Sequence changes in a nanobody designed against V-type ATP synthase subunit F

Target, V-type ATP synthase subunit F from Anaerolineae: MNKMIVITKSDQVDGFRLAGVDAIGVDDIETVEGLIKSWLKSREQVLLALDDGLFSMLDKDLVNKVYASDDLMLVTIPDRVMSGGENARRKQIYEMIRHATGVQIRFKGENNG

Starting nanobody, numbered sequentially along the chain: QVQLQESGGGLVQAGDSLRLSCAASGRTSNILVMGWFRQAPGKEREFVAASFYATYYADSVKGRFTISRNNAKNTVYLQMNSLKPEDTAVYYCVASKMFTEKLVREREFYPYWGQGTQVTVSS

The predicted pose of the binder on its target:
């Protein structure tokens, strides 16, 4: 079973955490790269959902190491939101997670988005 | 350490249909995207279709080809209808443990490739 983590900007992270998703708020690329290097070294089985803008900034050699890893899966999600689009972004992330893991992420209570 | 094996290629006439299959084996739990590329004689490999939570198609095959998956069997299919002589190519199954929508059509995005199956469409 894969551990699933979202990496997104610090001002967006609380929405994922309220949804019960492990999320890390990051505003600089060096922190993202440090986390990825740590997961590669530990060989944890991780599904990483990474903000697309942050993915674009990753060191190319590190991306190649992710390609070579048997343990790390990576999906990118749009970092841009249309007007009112944060819910659409979260829905896309949840659909990718459902397809990747077979686990549907839902909350108890009707007011969770 | 993923192995991809295509099947279902062959010789058909223009207008016919053909269904390709590709089974993945090995460490398949990490596969997110499966898809198809093709290479016509004397041309570069080109994107045909890919499947993850959504499906993606090259413009030249939209409406004629349909990609589908059986995730329990780690198998991807390509239903090819209304075949044309220009569809003649070696068809390669591809897979990736990554997904980014902007790169899903690029051949460099896919570390895993099958050996290919020949499709020949005669007029």
């Amino acid at each position: 079973m894969n551990k699933m983590i979202v990496i997104t900007k610090s001002d967006q992270v609380d929405g994922f955490r309220l949804a019960g998703v492990d999320a890390i708020g990051v505003d600089d690329i060096e922190t993202v790269e440090g986390l990825i290097k740590s997961w590669l070294k530990s060989r944890e089985q991780v599904l990483l959902a990474l903000d697309d803008g942050l993915f674009s900034m990753l060191d190319k050699d590190l991306v190649n190491k992710v390609y070579a890893s048997d343990d790390l899966m990576l999906v990118t999600i749009p970092d841009r939101v249309m007007s009112g689009g944060e819910n659409a972004r979260r829905k896309q992330i949840y659909e990718m997670i459902r397809h990747a893991t077979g686990v549907q992420i839902r909350f108890k209570g009707e007011n969770n988005g | 350490q993923v192995q991809l094996q295509e099947s279902g290629g062959g010789l058909v006439q223009a207008g016919d249909s053909l269904r390709l299959s590709c089974a993945a084996s090995g460490r398949t739990s990490n596969i997110l995207v499966m898809g198809w590329f093709r290479q016509a004689p004397g041309k570069e490999r080109e994107f045909v279709a890919a499947s993850f939570y959504a499906t993606y198609y090259a413009d030249s095959v939209k409406g004629r080809f349909t990609i589908s998956r059986n995730n329990a069997k780690n198998t991807v299919y390509l239903q090819m209808n209304s075949l044309k002589p220009e569809d003649t190519a070696v068809y390669y199954c591809v897979a990736s443990k990554m997904f980014t929508e902007k790169l899903v059509r690029e051949r460099e995005f896919y570390p895993y490739w099958g050996q290919g199956t020949q499709v020949t469409v005669s007029s």

All structures and outcomes here come from computational prediction and assessment of the binding interface, not from measurement.

(1) Phe52Met changes a CDR2 residue whose ring rests against target Val75, Met96, His99 and Ala100. The mutant is a predicted loss relative to the starting design and is not kept. The model cannot place it reliably on the target. Methionine is also nonpolar, so this patch may need the broad, rigid face of a ring.

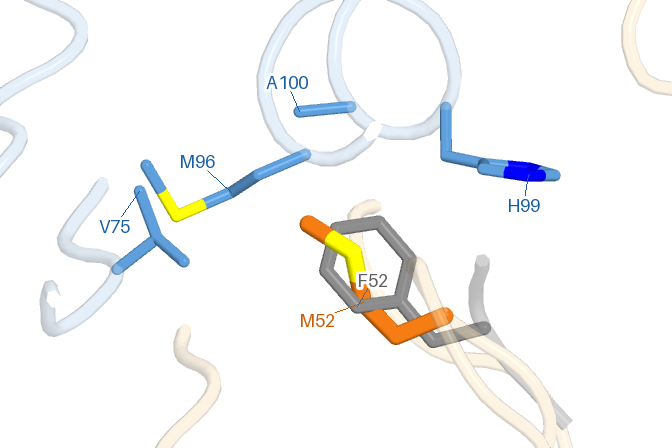
Phe52Met, with the old side chain in gray, the new one in orange, and target Val75, Met96, His99 and Ala100 in blue. Dashes in these pictures mark polar contacts in a single prediction; a bond that most other predictions lack is treated as absent in the text.

(2) Ser96Ala removes a hydroxyl from a CDR3 residue that only grazes target Tyr67. Predicted binding is about the same, and serine stays. Alanine makes no consistent contact, while target Tyr67 loses binder Lys97 as a partner and gains binder Phe109. The hydroxyl appears dispensable.

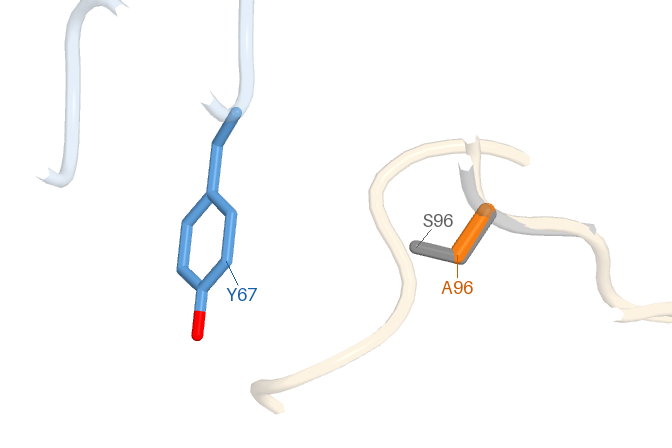
Ser96Ala beside target Tyr67.

(3) Phe99Leu alters a CDR3 residue that forms main-chain hydrogen bonds with Leu74 and Thr76 of a target strand and lies against target Val75 and Met96. The calculation strongly disfavors the mutant, which is discarded. No dependable binding mode emerges. Leucine offers the same backbone groups, suggesting that strand pairing needs the support of the aromatic side chain.

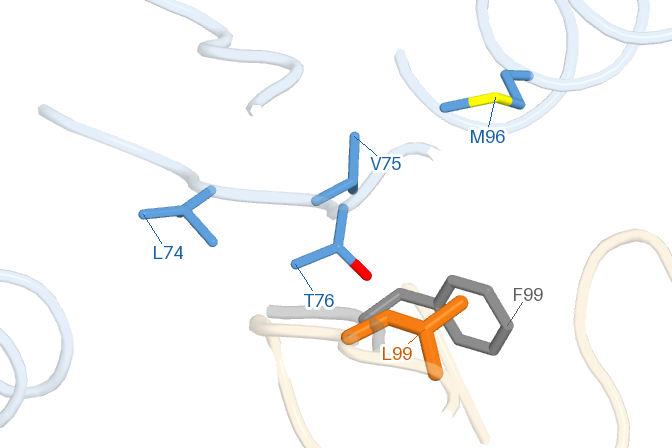
Phe99Leu with target Leu74, Val75, Thr76 and Met96.

(4) Asn30Lys replaces a CDR1 residue that hydrogen bonds to the backbone of target Asp70 and touches Met73. Expected affinity is essentially unchanged, so asparagine remains. Lysine keeps the Met73 contact and bonds to target Gln45 instead, while several CDR3 contacts shift. Exchanging one hydrogen bond for another may be an even trade.

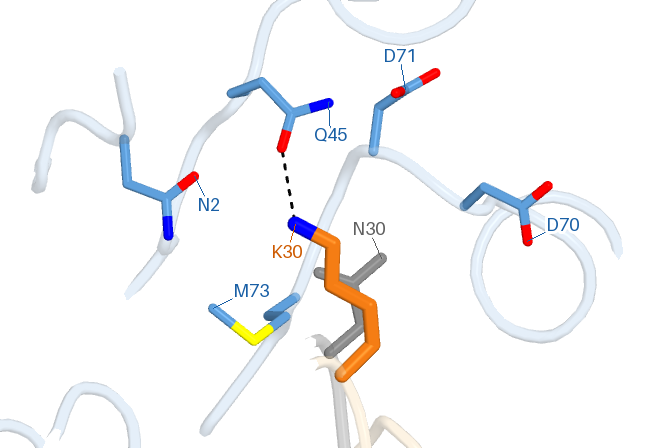
Asn30Lys with target Gln45, Asp70 and Met73.

(5) Glu101His changes a CDR3 residue in marginal contact with target Thr76 and Gln92. The calculation shows no clear preference, and the change is dropped. Histidine reaches target Pro78 and Met82, and binder Lys97 trades its contacts with target Tyr67 for a salt bridge to Asp70. Reaching additional surface does not necessarily improve a design.

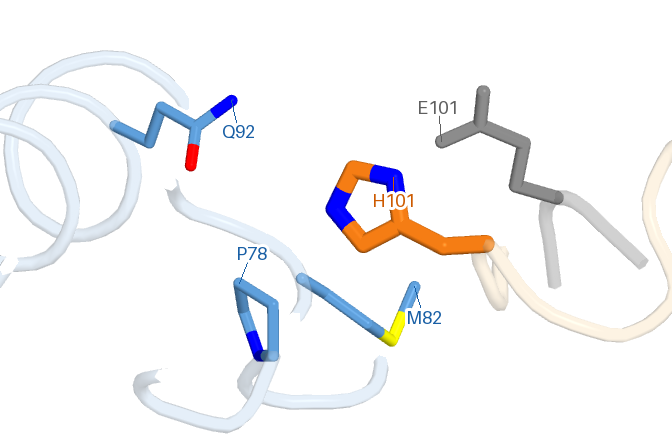
Glu101His with target Pro78, Met82 and Gln92.

(6) Tyr53Gly removes a CDR2 side chain that lies along target helix residues Gln92, Glu95, Met96 and His99 and hydrogen bonds to Gln92. By the model, the mutant is less likely to bind, and tyrosine is retained. Its position on the target is uncertain, probably because glycine leaves the helix face uncovered and may loosen the loop.

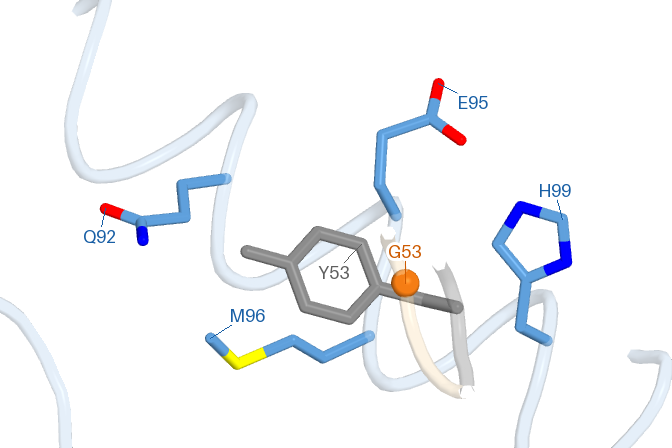
Tyr53Gly with target Gln92, Glu95, Met96 and His99.

(7) Arg27Ile replaces a CDR1 residue that forms a salt bridge with target Asp70. The result is neither a predicted gain nor a loss, and arginine stays. Isoleucine only brushes Asp70, and binder Phe109 replaces Lys97 in packing against target Tyr67. The salt bridge seems to contribute little, as is common when water competes for charged groups.

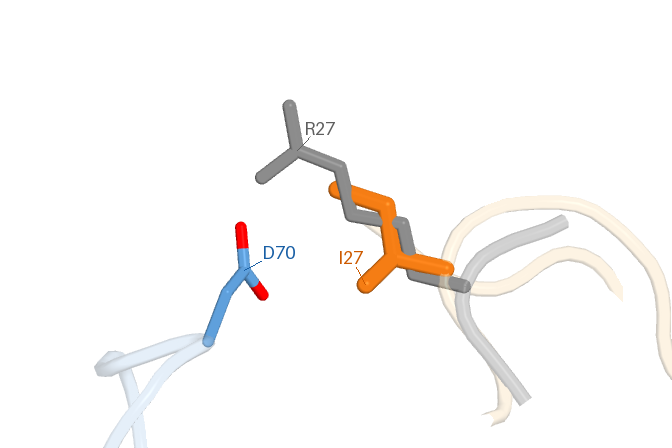
Arg27Ile beside target Asp70.

(8) Thr100Glu changes a CDR3 residue that touches and hydrogen bonds to target Thr76. Modelled binding holds about level, and the change is not adopted. Glutamate preserves both interactions and reaches target Phe55, but its negative charge lies near target Asp52. Repulsion may cancel the added packing.

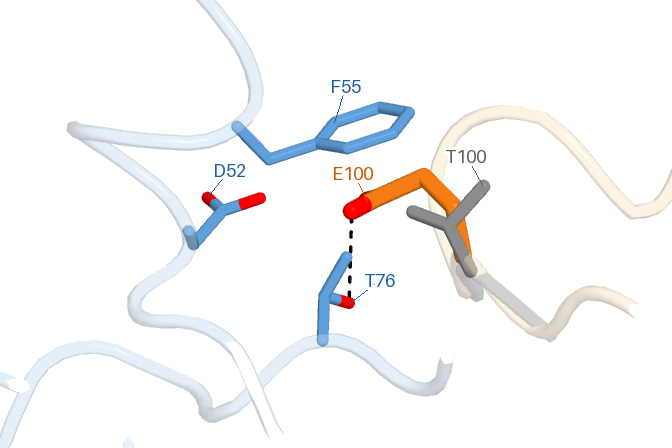
Thr100Glu with target Asp52, Phe55 and Thr76.

(9) Leu32Val shortens a CDR1 side chain that contacts target Met73 and Ala100. This is expected to reduce affinity, so leucine remains. The mutant has no reliably modelled contacts to explain the result. One possibility is that valine, which branches right next to the backbone, has an awkward shape for this site.

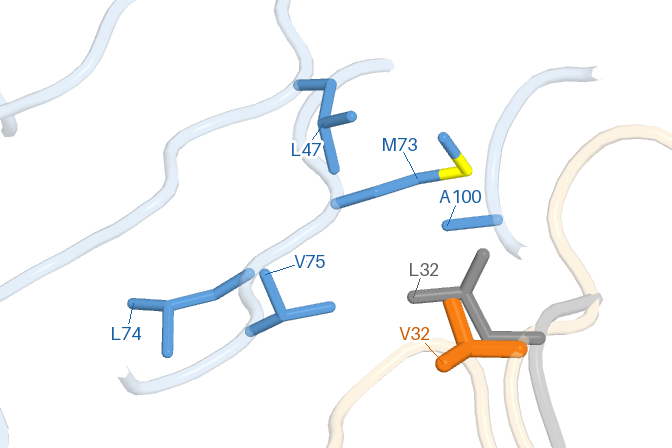
Leu32Val with target Met73, Leu74, Val75 and Ala100.

(10) Tyr53Arg/Lys97Arg/Phe99His changes the tyrosine on the target helix, the phenylalanine on the target strand, and a CDR3 lysine that touches target Tyr67 and Ser69 and bonds to their backbones. The mutant is a large predicted loss and is set aside. No trustworthy complex is obtained. Losing the packing of tyrosine and phenylalanine is a plausible cause, although the three effects cannot be separated here.

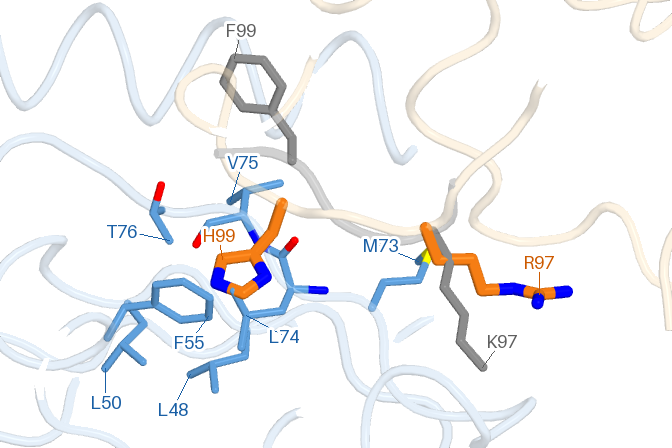
Lys97Arg and Phe99His, superimposed on the earlier design's pose, with target Phe55, Met73, Leu74, Val75 and Thr76.

(11) Leu32Gly/Tyr53His/Phe99Arg alters a residue in each CDR, respectively contacting target Met73 and Ala100, the helix around Met96, and the strand around Val75. The model finds this mutant far less likely to bind, leaving the starting design as the best design so far. Its placement is unresolved. Together the changes probably strip too much nonpolar surface from the interface, but none can be blamed alone.

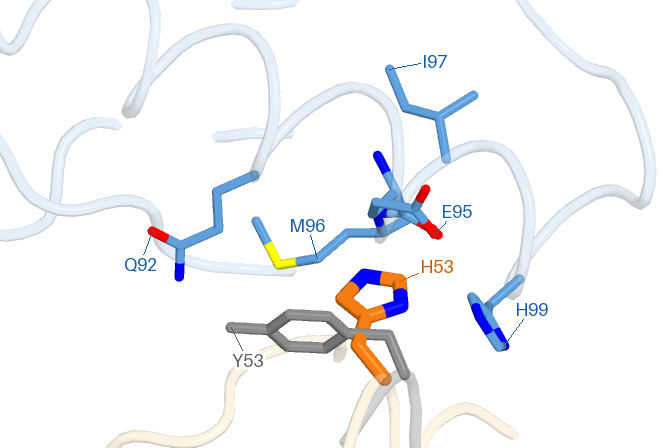
Tyr53His, superimposed on the earlier design's pose, with target Gln92, Glu95, Met96 and His99.

(12) Ala54Lys/Lys97Arg/Lys102Arg changes a CDR2 alanine with no consistent contact, the CDR3 lysine on target Tyr67 and Ser69, and another that forms a salt bridge with target Asp52. The mutant is favored by the calculation, and all three changes carry forward. Binder Lys54 has no steady partner, and Arg102 keeps the salt bridge. Binder Arg97 pairs with the charge of target Asp70 and forms a main-chain hydrogen bond with Leu74. This extended strand pairing may explain the gain, though no change is tested alone.

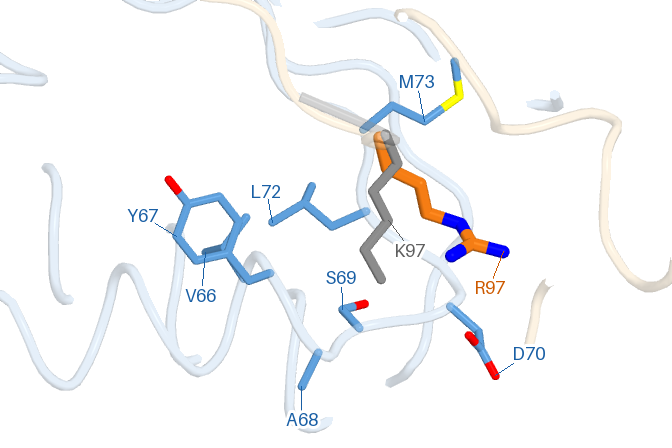
Lys97Arg with target Tyr67, Ser69, Asp70, Leu72 and Met73.

(13) Arg97Asn replaces the new arginine, which engages target Asp70 and the Leu74 backbone. A predicted gain follows, making this the best design so far. Asparagine gives up the salt bridge but keeps the Leu74 bond, rests against target Tyr67, and hydrogen bonds to the backbones of Val66 and Leu72. Binder Ser29 also gains a bond to target Gln45. A short amide seems to fit these backbone groups better than a long, charged lysine or arginine.

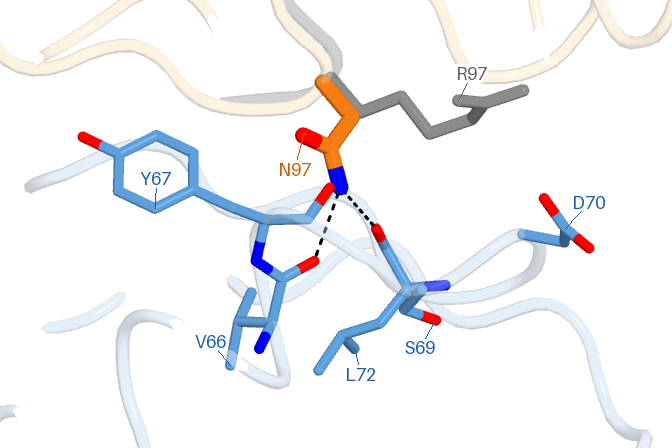
Arg97Asn with target Val66, Tyr67, Asp70 and Leu72.

(14) Leu32Ala reduces the CDR1 side chain on target Met73 and Ala100 to a methyl group. The change is expected to enhance affinity and is kept. Alanine still touches Met73, binder Phe52 regains contact with target Ala100, and binder Asn30 now meets target Leu72 and bonds to its backbone. A small, unbranched residue may let its neighbors settle closer. The disfavored valine belongs to the starting background, so the intervening changes, as well as shape, could account for the contrast.

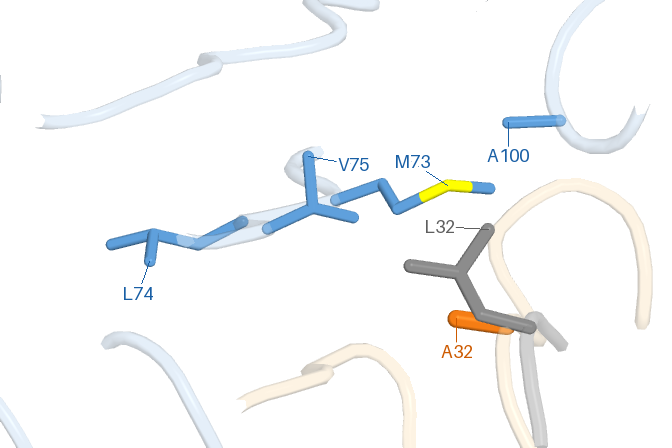
Leu32Ala with target Met73, Leu74, Val75 and Ala100.

(15) Tyr112Asp changes a CDR3 residue that lightly touches target Tyr67, Ser69 and Asp70. The model rates the mutant about as likely to bind as the best design so far, and tyrosine stays. Aspartate makes no persistent contact, suggesting that this position is too peripheral for either ring or charge to matter much.

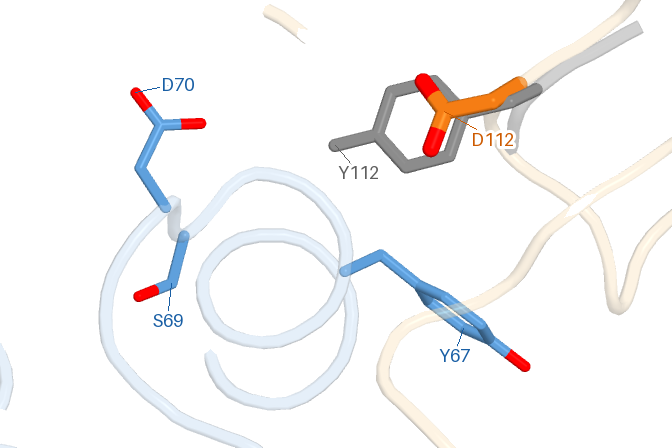
Tyr112Asp with target Tyr67, Ser69 and Asp70.

(16) Tyr53Arg replaces the CDR2 ring covering target Gln92, Glu95, Met96 and His99. The predicted loss is large, and the change is rejected. Arginine touches Gln92 and Glu95 but no longer Met96 or His99, and forms no salt bridge with Glu95. Binder Asn30 stops packing against target Leu72, and new CDR3 contacts with target Val63 and Phe55 do not compensate. As with glycine, the likely cost is lost aromatic coverage of the helix.

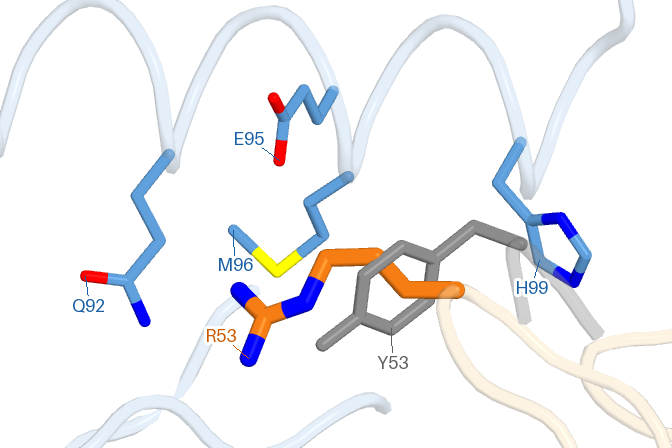
Tyr53Arg with target Gln92, Glu95, Met96 and His99.

The best design overall is mutant 14, carrying Leu32Ala/Ala54Lys/Lys97Asn/Lys102Arg. The calculation strongly favors it over the starting design, and its interface is predicted with confidence.

Final nanobody: QVQLQESGGGLVQAGDSLRLSCAASGRTSNIAVMGWFRQAPGKEREFVAASFYKTYYADSVKGRFTISRNNAKNTVYLQMNSLKPEDTAVYYCVASNMFTERLVREREFYPYWGQGTQVTVSS

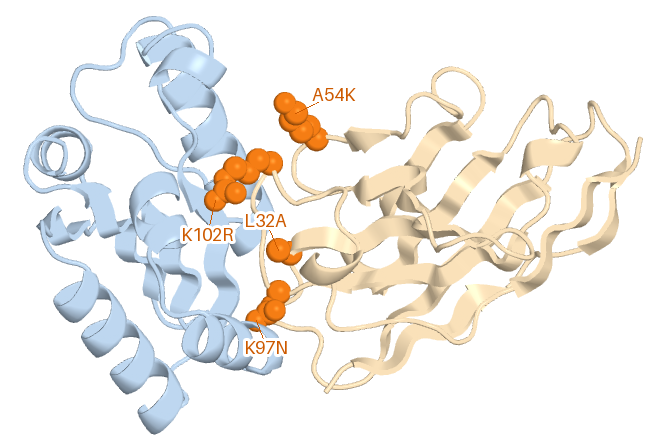
The final complex, with the target in pale blue, the binder in pale orange, and side chains that differ from the start as orange spheres.

The predictions favor a binder with aromatic side chains at Phe52, Tyr53 and Phe99, which together cover target Val75 and the helix around Met96 and His99. They also favor CDR3 backbone pairing with target Leu74 and Thr76 through binder positions 97 and 99. Position 97 does best with a short amide that bonds to the target backbone, and in that setting position 32 does better with alanine than with leucine against target Met73. A positive residue at binder position 102 complements target Asp52, although its importance is not tested separately.

Binder positions 27, 30, 96, 100, 101 and 112 tolerate the changes tried, without predicted benefit. The calculations argue against valine at position 32, at least in the starting design, and above all against replacing the three aromatic residues, even with nonpolar methionine at 52 or leucine at 99.